The target was a DUF4183 domain-containing protein from Bacillaceae, possibly one domain of it: MNKERGDNMCEHEEPKKHPPLNGDLFKISIIPTVKRYFYIPKCNIHLENGSTIPSNLFINDEGKQTIKFTRFIPNGYINLYVNGVMQEGKLYVLHANYLTLYPIHSIILAGTPIIVESLGFNAKITL

The starting design was a 90-residue minibinder: MSDFDIEPEIDDDSFDDDDGDDDRRSATFTVHVPENGRRFTVRVDPTRRNPDDGQVIYEVTVYRPPNPLSEDELLQIIVRVVIEAFFKRN

The site had two neighbouring parts. The binder's fourth strand and the following loop ran alongside the target from Asp24 to Pro32, pairing backbone to backbone with Asp24, Phe26, Ile28 and Ile30. The binder's helix and tail covered a largely nonpolar surface that included the target's Ile28, Ile30, Tyr77, Leu119, Phe121, Ala123 and Ile125.

Every structure and outcome described here was computed, and none was measured in the laboratory. Each mutant carried substitutions in the binder and was compared with the parent sequence, the best design up to that point.

## Mutant 1: position 88

Assessed with lysine 88 to methionine, the binder was predicted to fall far short of the parent sequence. Lys88, in the tail, had rested against the target's Tyr77. Methionine kept a long, flexible chain without the charge, but the mutant could not be placed reliably on the target, so the cause remained unclear.

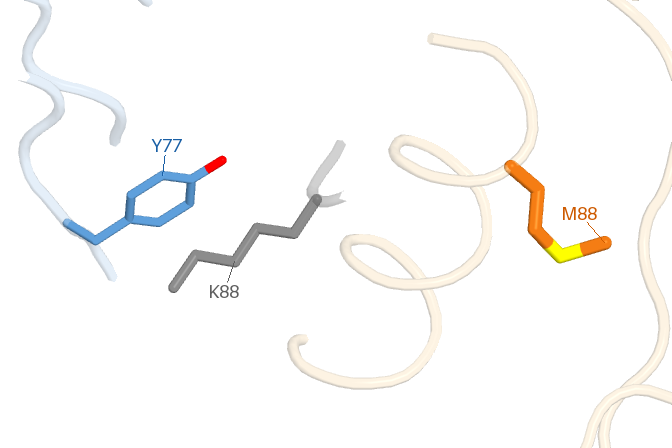
Lysine 88 to methionine, overlaid on the parent pose near the target's Tyr77, with the old side chain gray, the new one orange and target residues blue. The close-ups each come from a single predicted structure, whose polar contacts are dashed; the text follows the consensus of the predictions, so the two can differ.

## Mutant 2: positions 58 and 62

With tyrosine 58 to histidine and valine 62 to histidine, the binder was predicted to grip the target far worse. Both positions had made backbone hydrogen bonds, to the target's Ile30 and Phe26 respectively, and Tyr58 had also touched its Pro32. Polar histidines may have suited these nonpolar neighbours poorly, although no dependable pose emerged to show it.

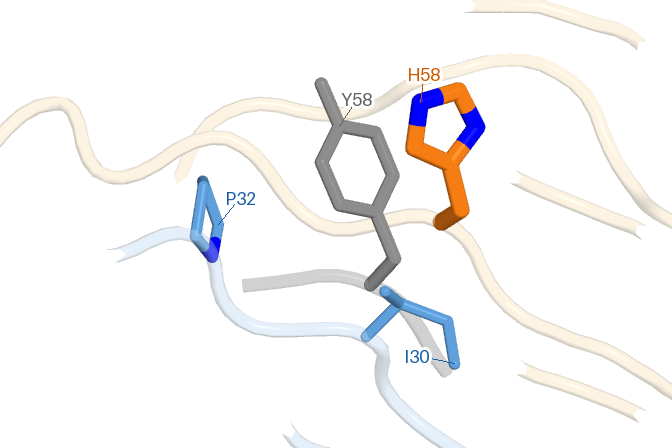
Tyrosine 58 to histidine, with the target's Ile30 and Pro32.

## Mutant 3: position 75

With leucine 75 to glutamate introduced, the predicted affinity held steady. In the helix, Leu75 had touched the target's Ile28, Ala123 and Ile125, and glutamate kept the last two. Its methylene groups may have supplied enough nonpolar surface in this setting. The parent sequence stayed unchanged.

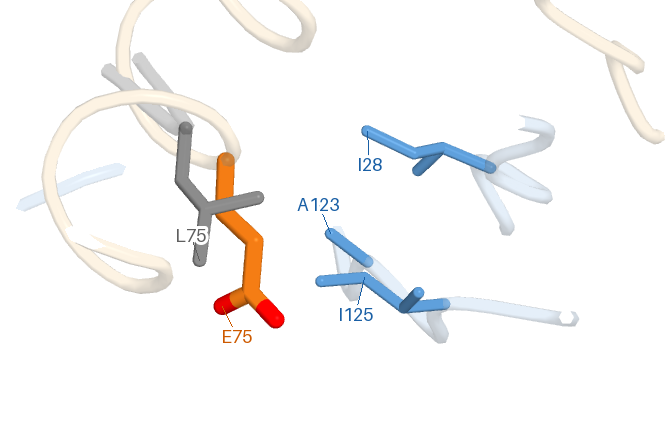
Leucine 75 to glutamate, with the target's Ile28, Ala123 and Ile125.

## Mutant 4: positions 53 and 74

Carrying aspartate 53 to serine and leucine 74 to valine, the binder underperformed the parent sequence in the prediction. Loop position 53 only grazed the target with either residue. In the helix, Leu74 had met the target's Ile28, whereas Val74 met its Phe26, as did the binder's Val62. Shorter reach and valine's weaker helix preference were possible costs, but neither substitution was tested alone.

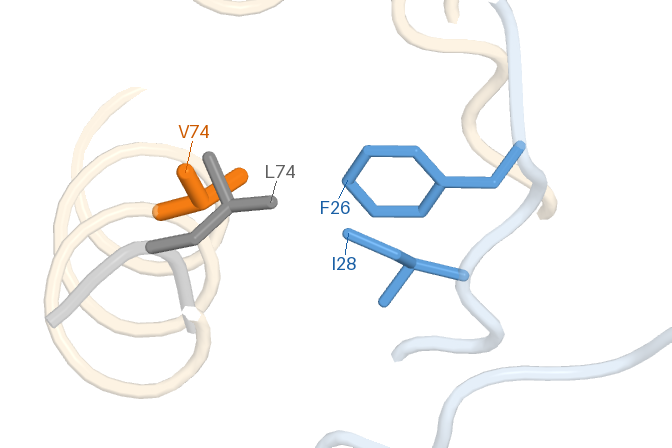
Leucine 74 to valine, with the target's Phe26 and Ile28.

## Mutant 5: position 79

With valine 79 to isoleucine, the binder was predicted to grip the target better. This helix position kept its contacts with the target's Asn75 and Phe121 and now reached Ala123 as well. The extra carbon probably filled spare room against the nonpolar surface while preserving valine's branched shape. This mutant became the parent sequence.

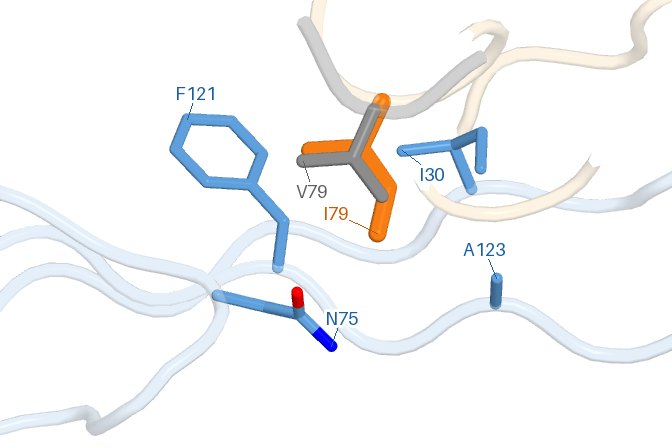
Valine 79 to isoleucine, with the target's Ile30, Asn75, Phe121 and Ala123.

## Mutant 6: position 63

With tyrosine 63 to asparagine introduced, the computed affinity was about the same. Tyr63, at the end of the pairing strand, had lain against the target's Leu25, which asparagine only brushed. The binder's Gln55 also lost the target's Pro32. Neither contact seemed to matter much here, and the substitution was not kept.

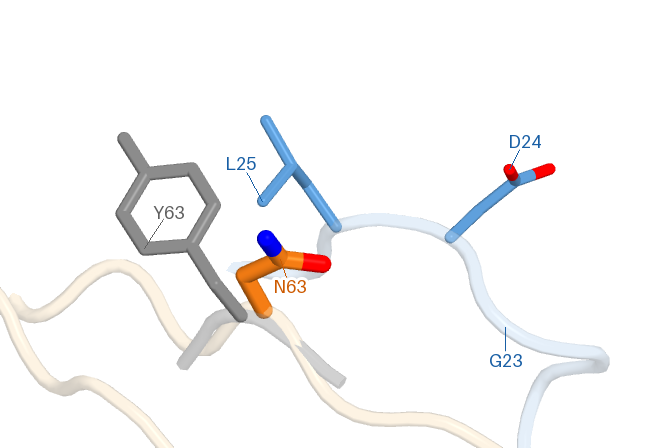
Tyrosine 63 to asparagine, with the target's Gly23, Asp24 and Leu25.

## Mutant 7: positions 71 and 87

Assessed with glutamate 71 to lysine and phenylalanine 87 to methionine, the binder was predicted to do far worse than the parent sequence. Glu71 had touched the target's Ile125, while Phe87 had spanned its Pro32, Leu119 and Phe121. The mutant had no trustworthy pose. Losing the flat ring was a plausible cause, but it could not be separated from the charge reversal in the helix.

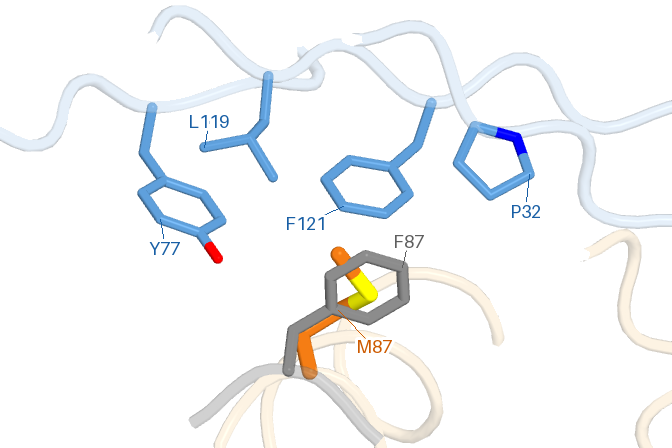
Phenylalanine 87 to methionine, overlaid on the parent pose, with the target's Pro32, Tyr77, Leu119 and Phe121.

## Mutant 8: positions 58 and 59

With tyrosine 58 to histidine and glutamate 59 to glutamine, the modelled grip on the target was far weaker. Tyr58 had paired with the target's Ile30 and leaned on its Pro32, while Glu59 had only skimmed its Ile28. The binding arrangement was again uncertain. Mutant 2 had also contained His58, which cast suspicion on that residue without isolating it.

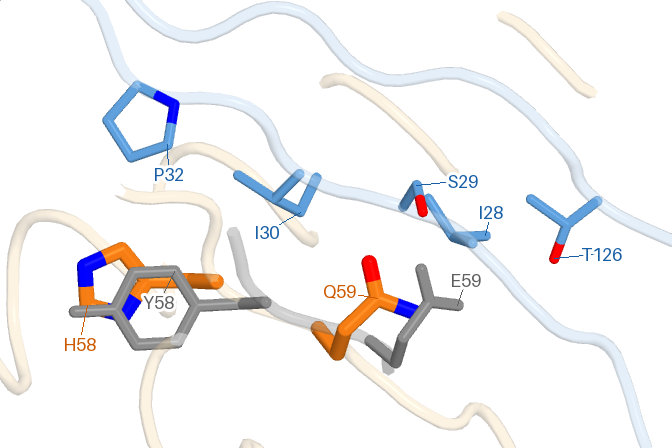
Tyrosine 58 to histidine and glutamate 59 to glutamine, overlaid on the parent pose, with the target's Ile28, Ser29, Ile30 and Pro32.

## Mutant 9: positions 22 and 35

With aspartate 22 to glutamate and glutamate 35 to arginine introduced, the predicted affinity rose. Neither loop position made lasting contact with the target, before or after. The tail changed instead: Lys88 exchanged its packing against the target's Tyr77 for hydrogen bonds involving the backbone, with Tyr77 and Asn79, and the binder's Arg89 settled against Tyr77. The contacts did not explain how the substitutions brought this about. Both passed into the parent sequence.

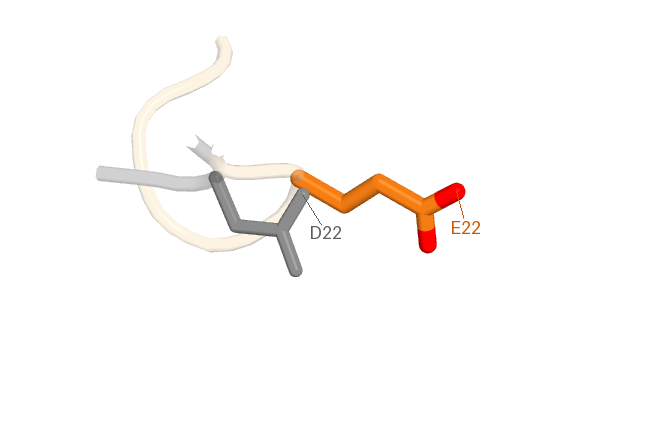
Aspartate 22 to glutamate, with no target residue near enough to be drawn.

## Mutant 10: positions 55 and 89

Bearing glutamine 55 to isoleucine and arginine 89 to phenylalanine, the binder greatly underperformed the parent sequence in the prediction. Gln55 had touched the target's Pro32 and Val34, whereas Ile55 touched Ile31. Phe89 did not keep arginine's contact with the target's Tyr77.

The pose shifted and the strand slipped by two residues: the binder's Tyr58 now paired with the target's Ile28, leaving Ile30 to the binder's Val56. Added hydrophobicity may have favored a poorer alignment, though the responsible substitution was not identified.

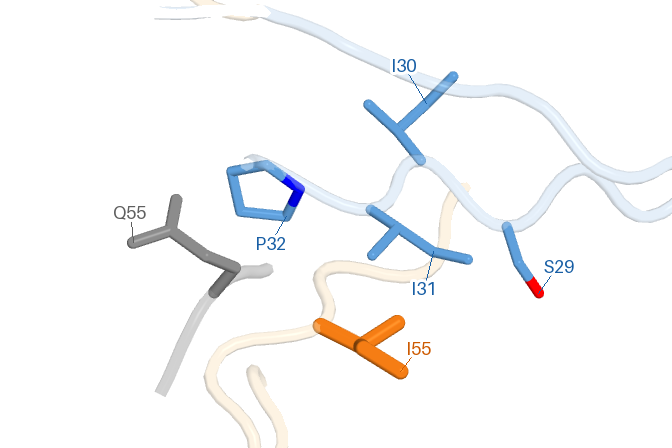
Glutamine 55 to isoleucine, with the old binder overlaid on the new pose, near the target's Ser29, Ile30, Ile31 and Pro32.

## Mutant 11: position 75

With leucine 75 to glutamate, this time in the newer parent sequence, the binder was predicted to grip the target worse. Leu75 had touched the target's Ile28 and Ala123, and glutamate held only Ala123. In mutant 3 it had also had Ile125 to rest on, which may explain why the same charged residue was tolerated there.

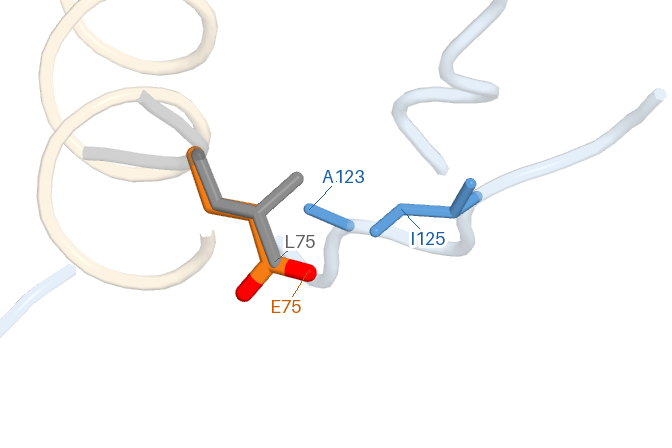
Leucine 75 to glutamate, with the old binder overlaid on the new pose, near the target's Ala123 and Ile125.

## Mutant 12: positions 62 and 83

With valine 62 to tyrosine and isoleucine 83 to leucine introduced, the computed affinity fell sharply. Tyr62 kept both the backbone pairing and the packing with the target's Phe26. Leu83 kept the target's Phe121 but lost Tyr77. Among other changes, the binder's Pro65 left the target's Phe26 as Arg64 moved onto it, and the binder's Thr61 lost its hydrogen bond to the target's Lys27. Either crowding by the new ring or altered branching in the helix could have been responsible.

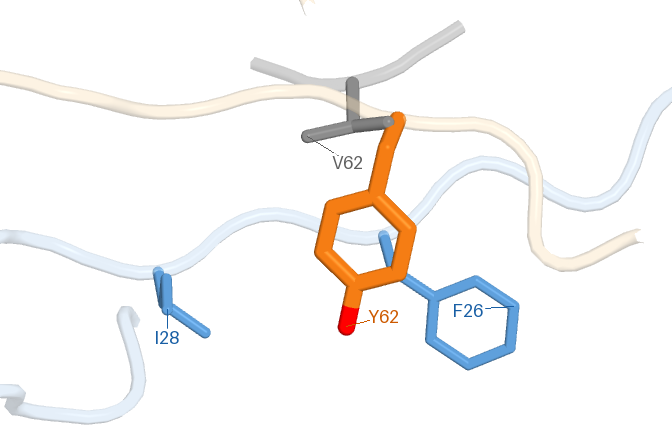
Valine 62 to tyrosine, with the target's Phe26 and Ile28.

## Mutant 13: position 87

Assessed with phenylalanine 87 to histidine, the binder was predicted to lag far behind the parent sequence. Histidine stayed against the target's Phe121 but lost Pro32 and Leu119. The tail also gave up the hydrogen bonds from Lys88 to the target's Tyr77 and Asn79, and from Asn90 to the target's Gln87. This single substitution suggested that the larger, nonpolar ring both filled the patch and held the tail in place.

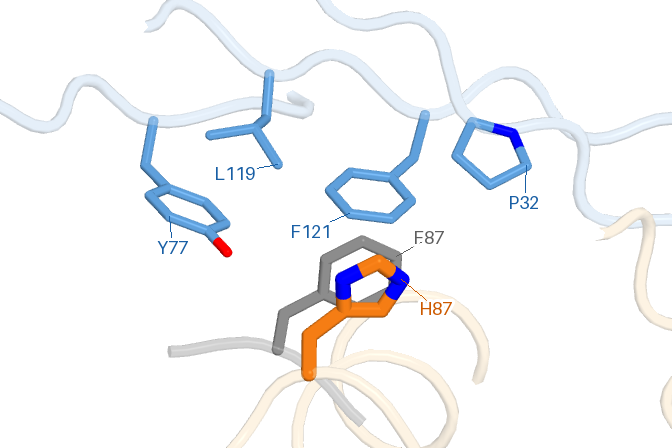
Phenylalanine 87 to histidine, with the target's Pro32, Tyr77, Leu119 and Phe121.

## Mutant 14: positions 55 and 88

With glutamine 55 to tryptophan and lysine 88 to tyrosine, the binder was expected to hold the target far less well. Trp55 kept the target's Val34 but lost Pro32, and Tyr88 kept the hydrogen bond to the target's Tyr77 but lost the one to Asn79. The binder's Asn90 also let go of the target's Gln87, while Glu59 gained a hydrogen bond to the target's Ser29. One or both rings may have fitted poorly where flexible, polar side chains had been.

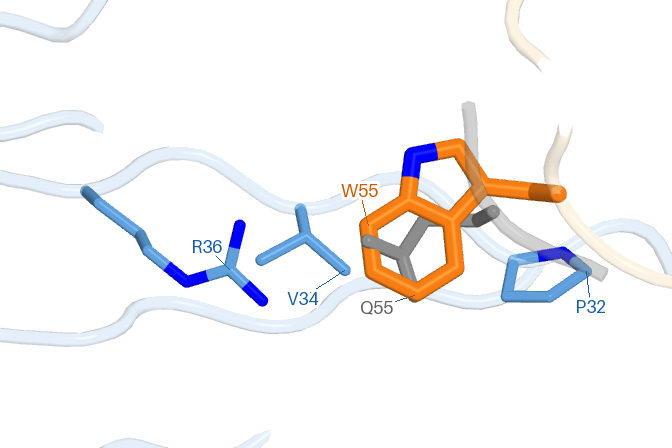
Glutamine 55 to tryptophan, with the target's Pro32, Val34 and Arg36.

## Mutant 15: positions 58 and 61

With tyrosine 58 to tryptophan and threonine 61 to glutamate introduced, the predicted affinity dropped steeply. Trp58 kept tyrosine's contacts and added packing against the target's Ile30. Glu61 touched the target's Leu25 and Lys27 but lacked threonine's hydrogen bond to Lys27, and it formed no salt bridge despite the opposite charges.

The pose shifted, taking the binder's Ile57 off the target's Ile31 and moving Phe87 from the target's Pro32 and Leu119 toward Tyr77. Tryptophan may have crowded the phenylalanine, since both positions had used Pro32, but glutamate's share was unknown.

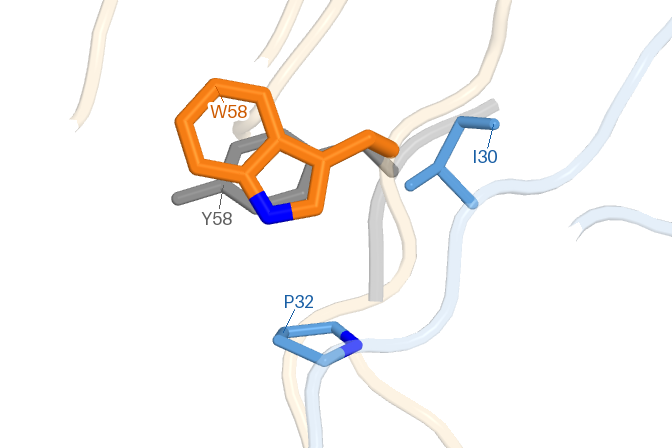
Tyrosine 58 to tryptophan, with the target's Ile30 and Pro32.

## Mutant 16: position 83

Carrying isoleucine 83 to alanine, the binder underperformed the parent sequence in the prediction. Alanine still touched the target's Tyr77 and Phe121, but the binder's Lys88 lost its hydrogen bond to Tyr77. A lone methyl group probably filled the space between these rings less well than isoleucine had.

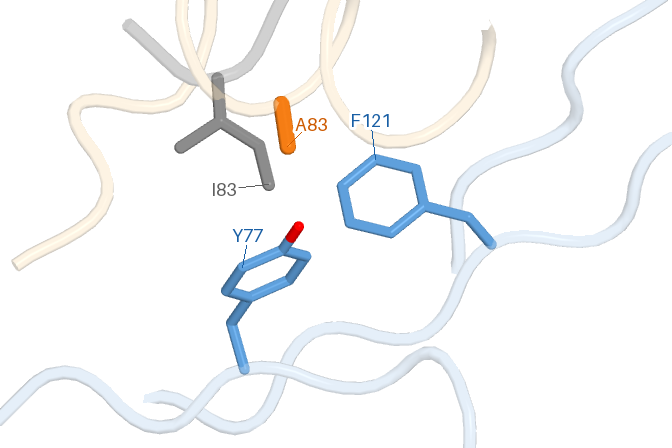
Isoleucine 83 to alanine, with the target's Tyr77 and Phe121.

## Mutant 17: positions 63 and 87

With tyrosine 63 to valine and phenylalanine 87 to tyrosine, the modelled grip was much weaker. Val63 lost the target's Leu25 and only grazed Asp24, while Tyr87 kept all of phenylalanine's partners. The binder's Thr61 and Lys88 lost hydrogen bonds to the target's Lys27 and Tyr77, and Pro65 left the target's Phe26. Since position 63 had tolerated asparagine, a hydroxyl in the nonpolar patch around position 87 was the likelier problem, though valine was not cleared.

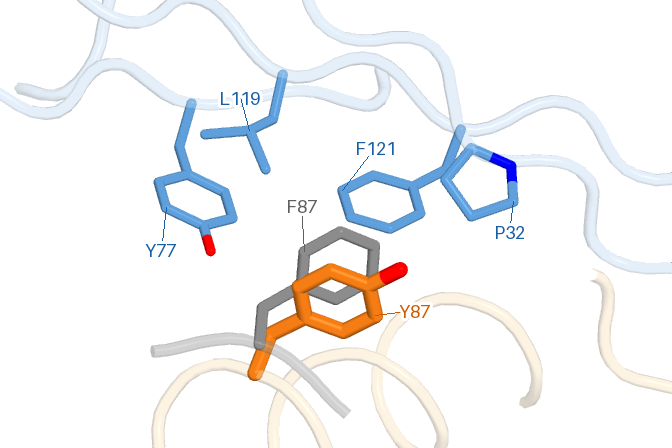
Phenylalanine 87 to tyrosine, with the target's Pro32, Tyr77, Leu119 and Phe121.

## Mutant 18: positions 68 and 71

With proline 68 to glutamate and glutamate 71 to aspartate introduced, the computed affinity rose. Loop position 68 stayed clear of the target, and Asp71 gave up glutamate's contact with the target's Ile125. The pose shifted, with the binder's Leu74 and Leu75 leaving the target's Ile28 and Thr61 losing its hydrogen bond to the target's Lys27.

These losses did not explain the gain. Acidic residues often stabilize the beginning of a helix, which offered one possible reason. Both substitutions were carried into the parent sequence.

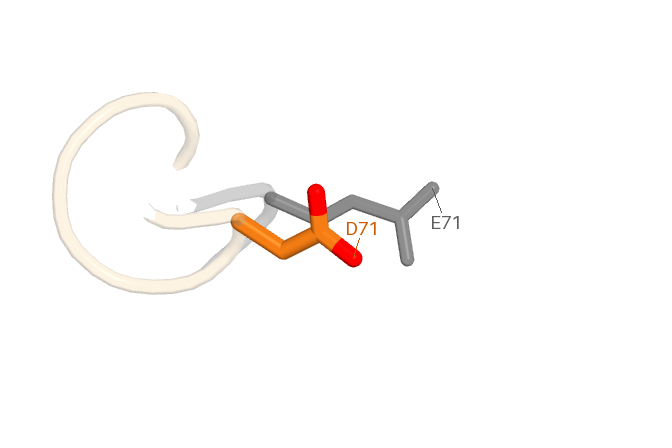
Glutamate 71 to aspartate, with the old binder overlaid on the new pose and no target residue near enough to be drawn.

## Mutant 19: positions 38 and 39

Assessed with arginine 38 to valine and arginine 39 to asparagine, the binder was predicted to perform far below the parent sequence. Both positions lay in the third strand, where Arg39 had merely brushed the target's Asn8, and neither new residue held a contact. The pose nevertheless shifted. The binder's Glu59 gained a salt bridge to the target's Lys27, among other new contacts, but Lys88 lost its hydrogen bonds to the target's Tyr77 and Asn79. Removing two positive charges presumably acted indirectly, perhaps through the binder's own fold.

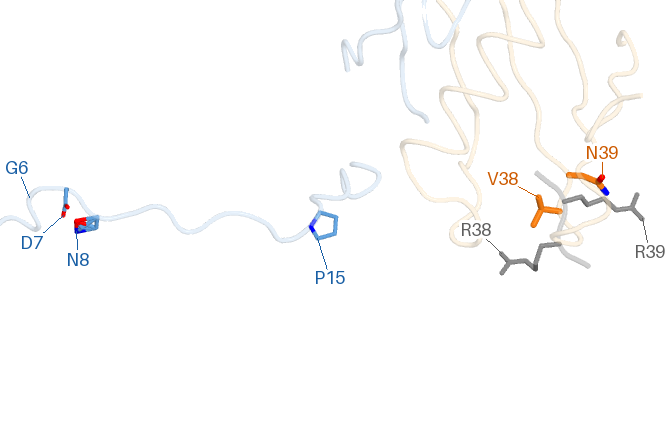
Arginine 38 to valine and arginine 39 to asparagine, with the target's Gly6, Asp7, Asn8 and Pro15.

## The final design

The best design overall was mutant 18, which had a confidently modelled interface and was predicted to bind far better than the starting design. It combined valine 79 to isoleucine, aspartate 22 to glutamate, glutamate 35 to arginine, proline 68 to glutamate and glutamate 71 to aspartate.

Its sequence was: MSDFDIEPEIDDDSFDDDDGDEDRRSATFTVHVPRNGRRFTVRVDPTRRNPDDGQVIYEVTVYRPPNELSDDELLQIIIRVVIEAFFKRN

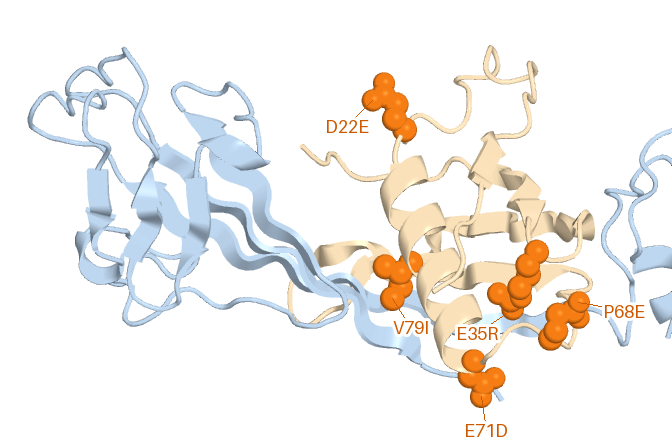
The whole final complex, with the target pale blue, the binder pale orange and the side chains that differ from the start as orange spheres.

## What the target wanted

The predictions favored a strand held in register, with the binder's Tyr58, Val60, Val62 and Arg64 paired to the target's Ile30, Ile28, Phe26 and Asp24. Mutants with histidine or tryptophan at 58, or histidine or tyrosine at 62, all fared badly, although each carried a second substitution. Position 63 could do without its ring.

Along the binder's helix, the predictions favored aliphatic side chains, with Ile78 and Val82 covering the target's Ile30. Isoleucine did better than valine at 79 and better than alanine at 83, both against the target's Phe121. Leucine was a safer choice than glutamate at 75, though it made no steady contact in the final pose.

In the tail, the predictions favored phenylalanine at 87, spanning the target's Pro32, Leu119 and Phe121. No replacement did well, and histidine alone was enough to cause a large loss. The polar Lys88, Arg89 and Asn90 followed, lying against the target's Tyr77, Asn79, Met86, Gln87 and Tyr92. Every mutant with a hydrophobic or aromatic replacement at 55, 88 or 89 was predicted to bind far worse, though only methionine at 88 was tried alone.

Away from the contact surface, the predictions favored Glu22 with Arg35, Glu68 with Asp71, and keeping Arg38 and Arg39. Above all, they argued against substitutions that shifted the strand register, displaced Phe87 or loosened the tail's hydrogen bonds, even when new contacts appeared elsewhere.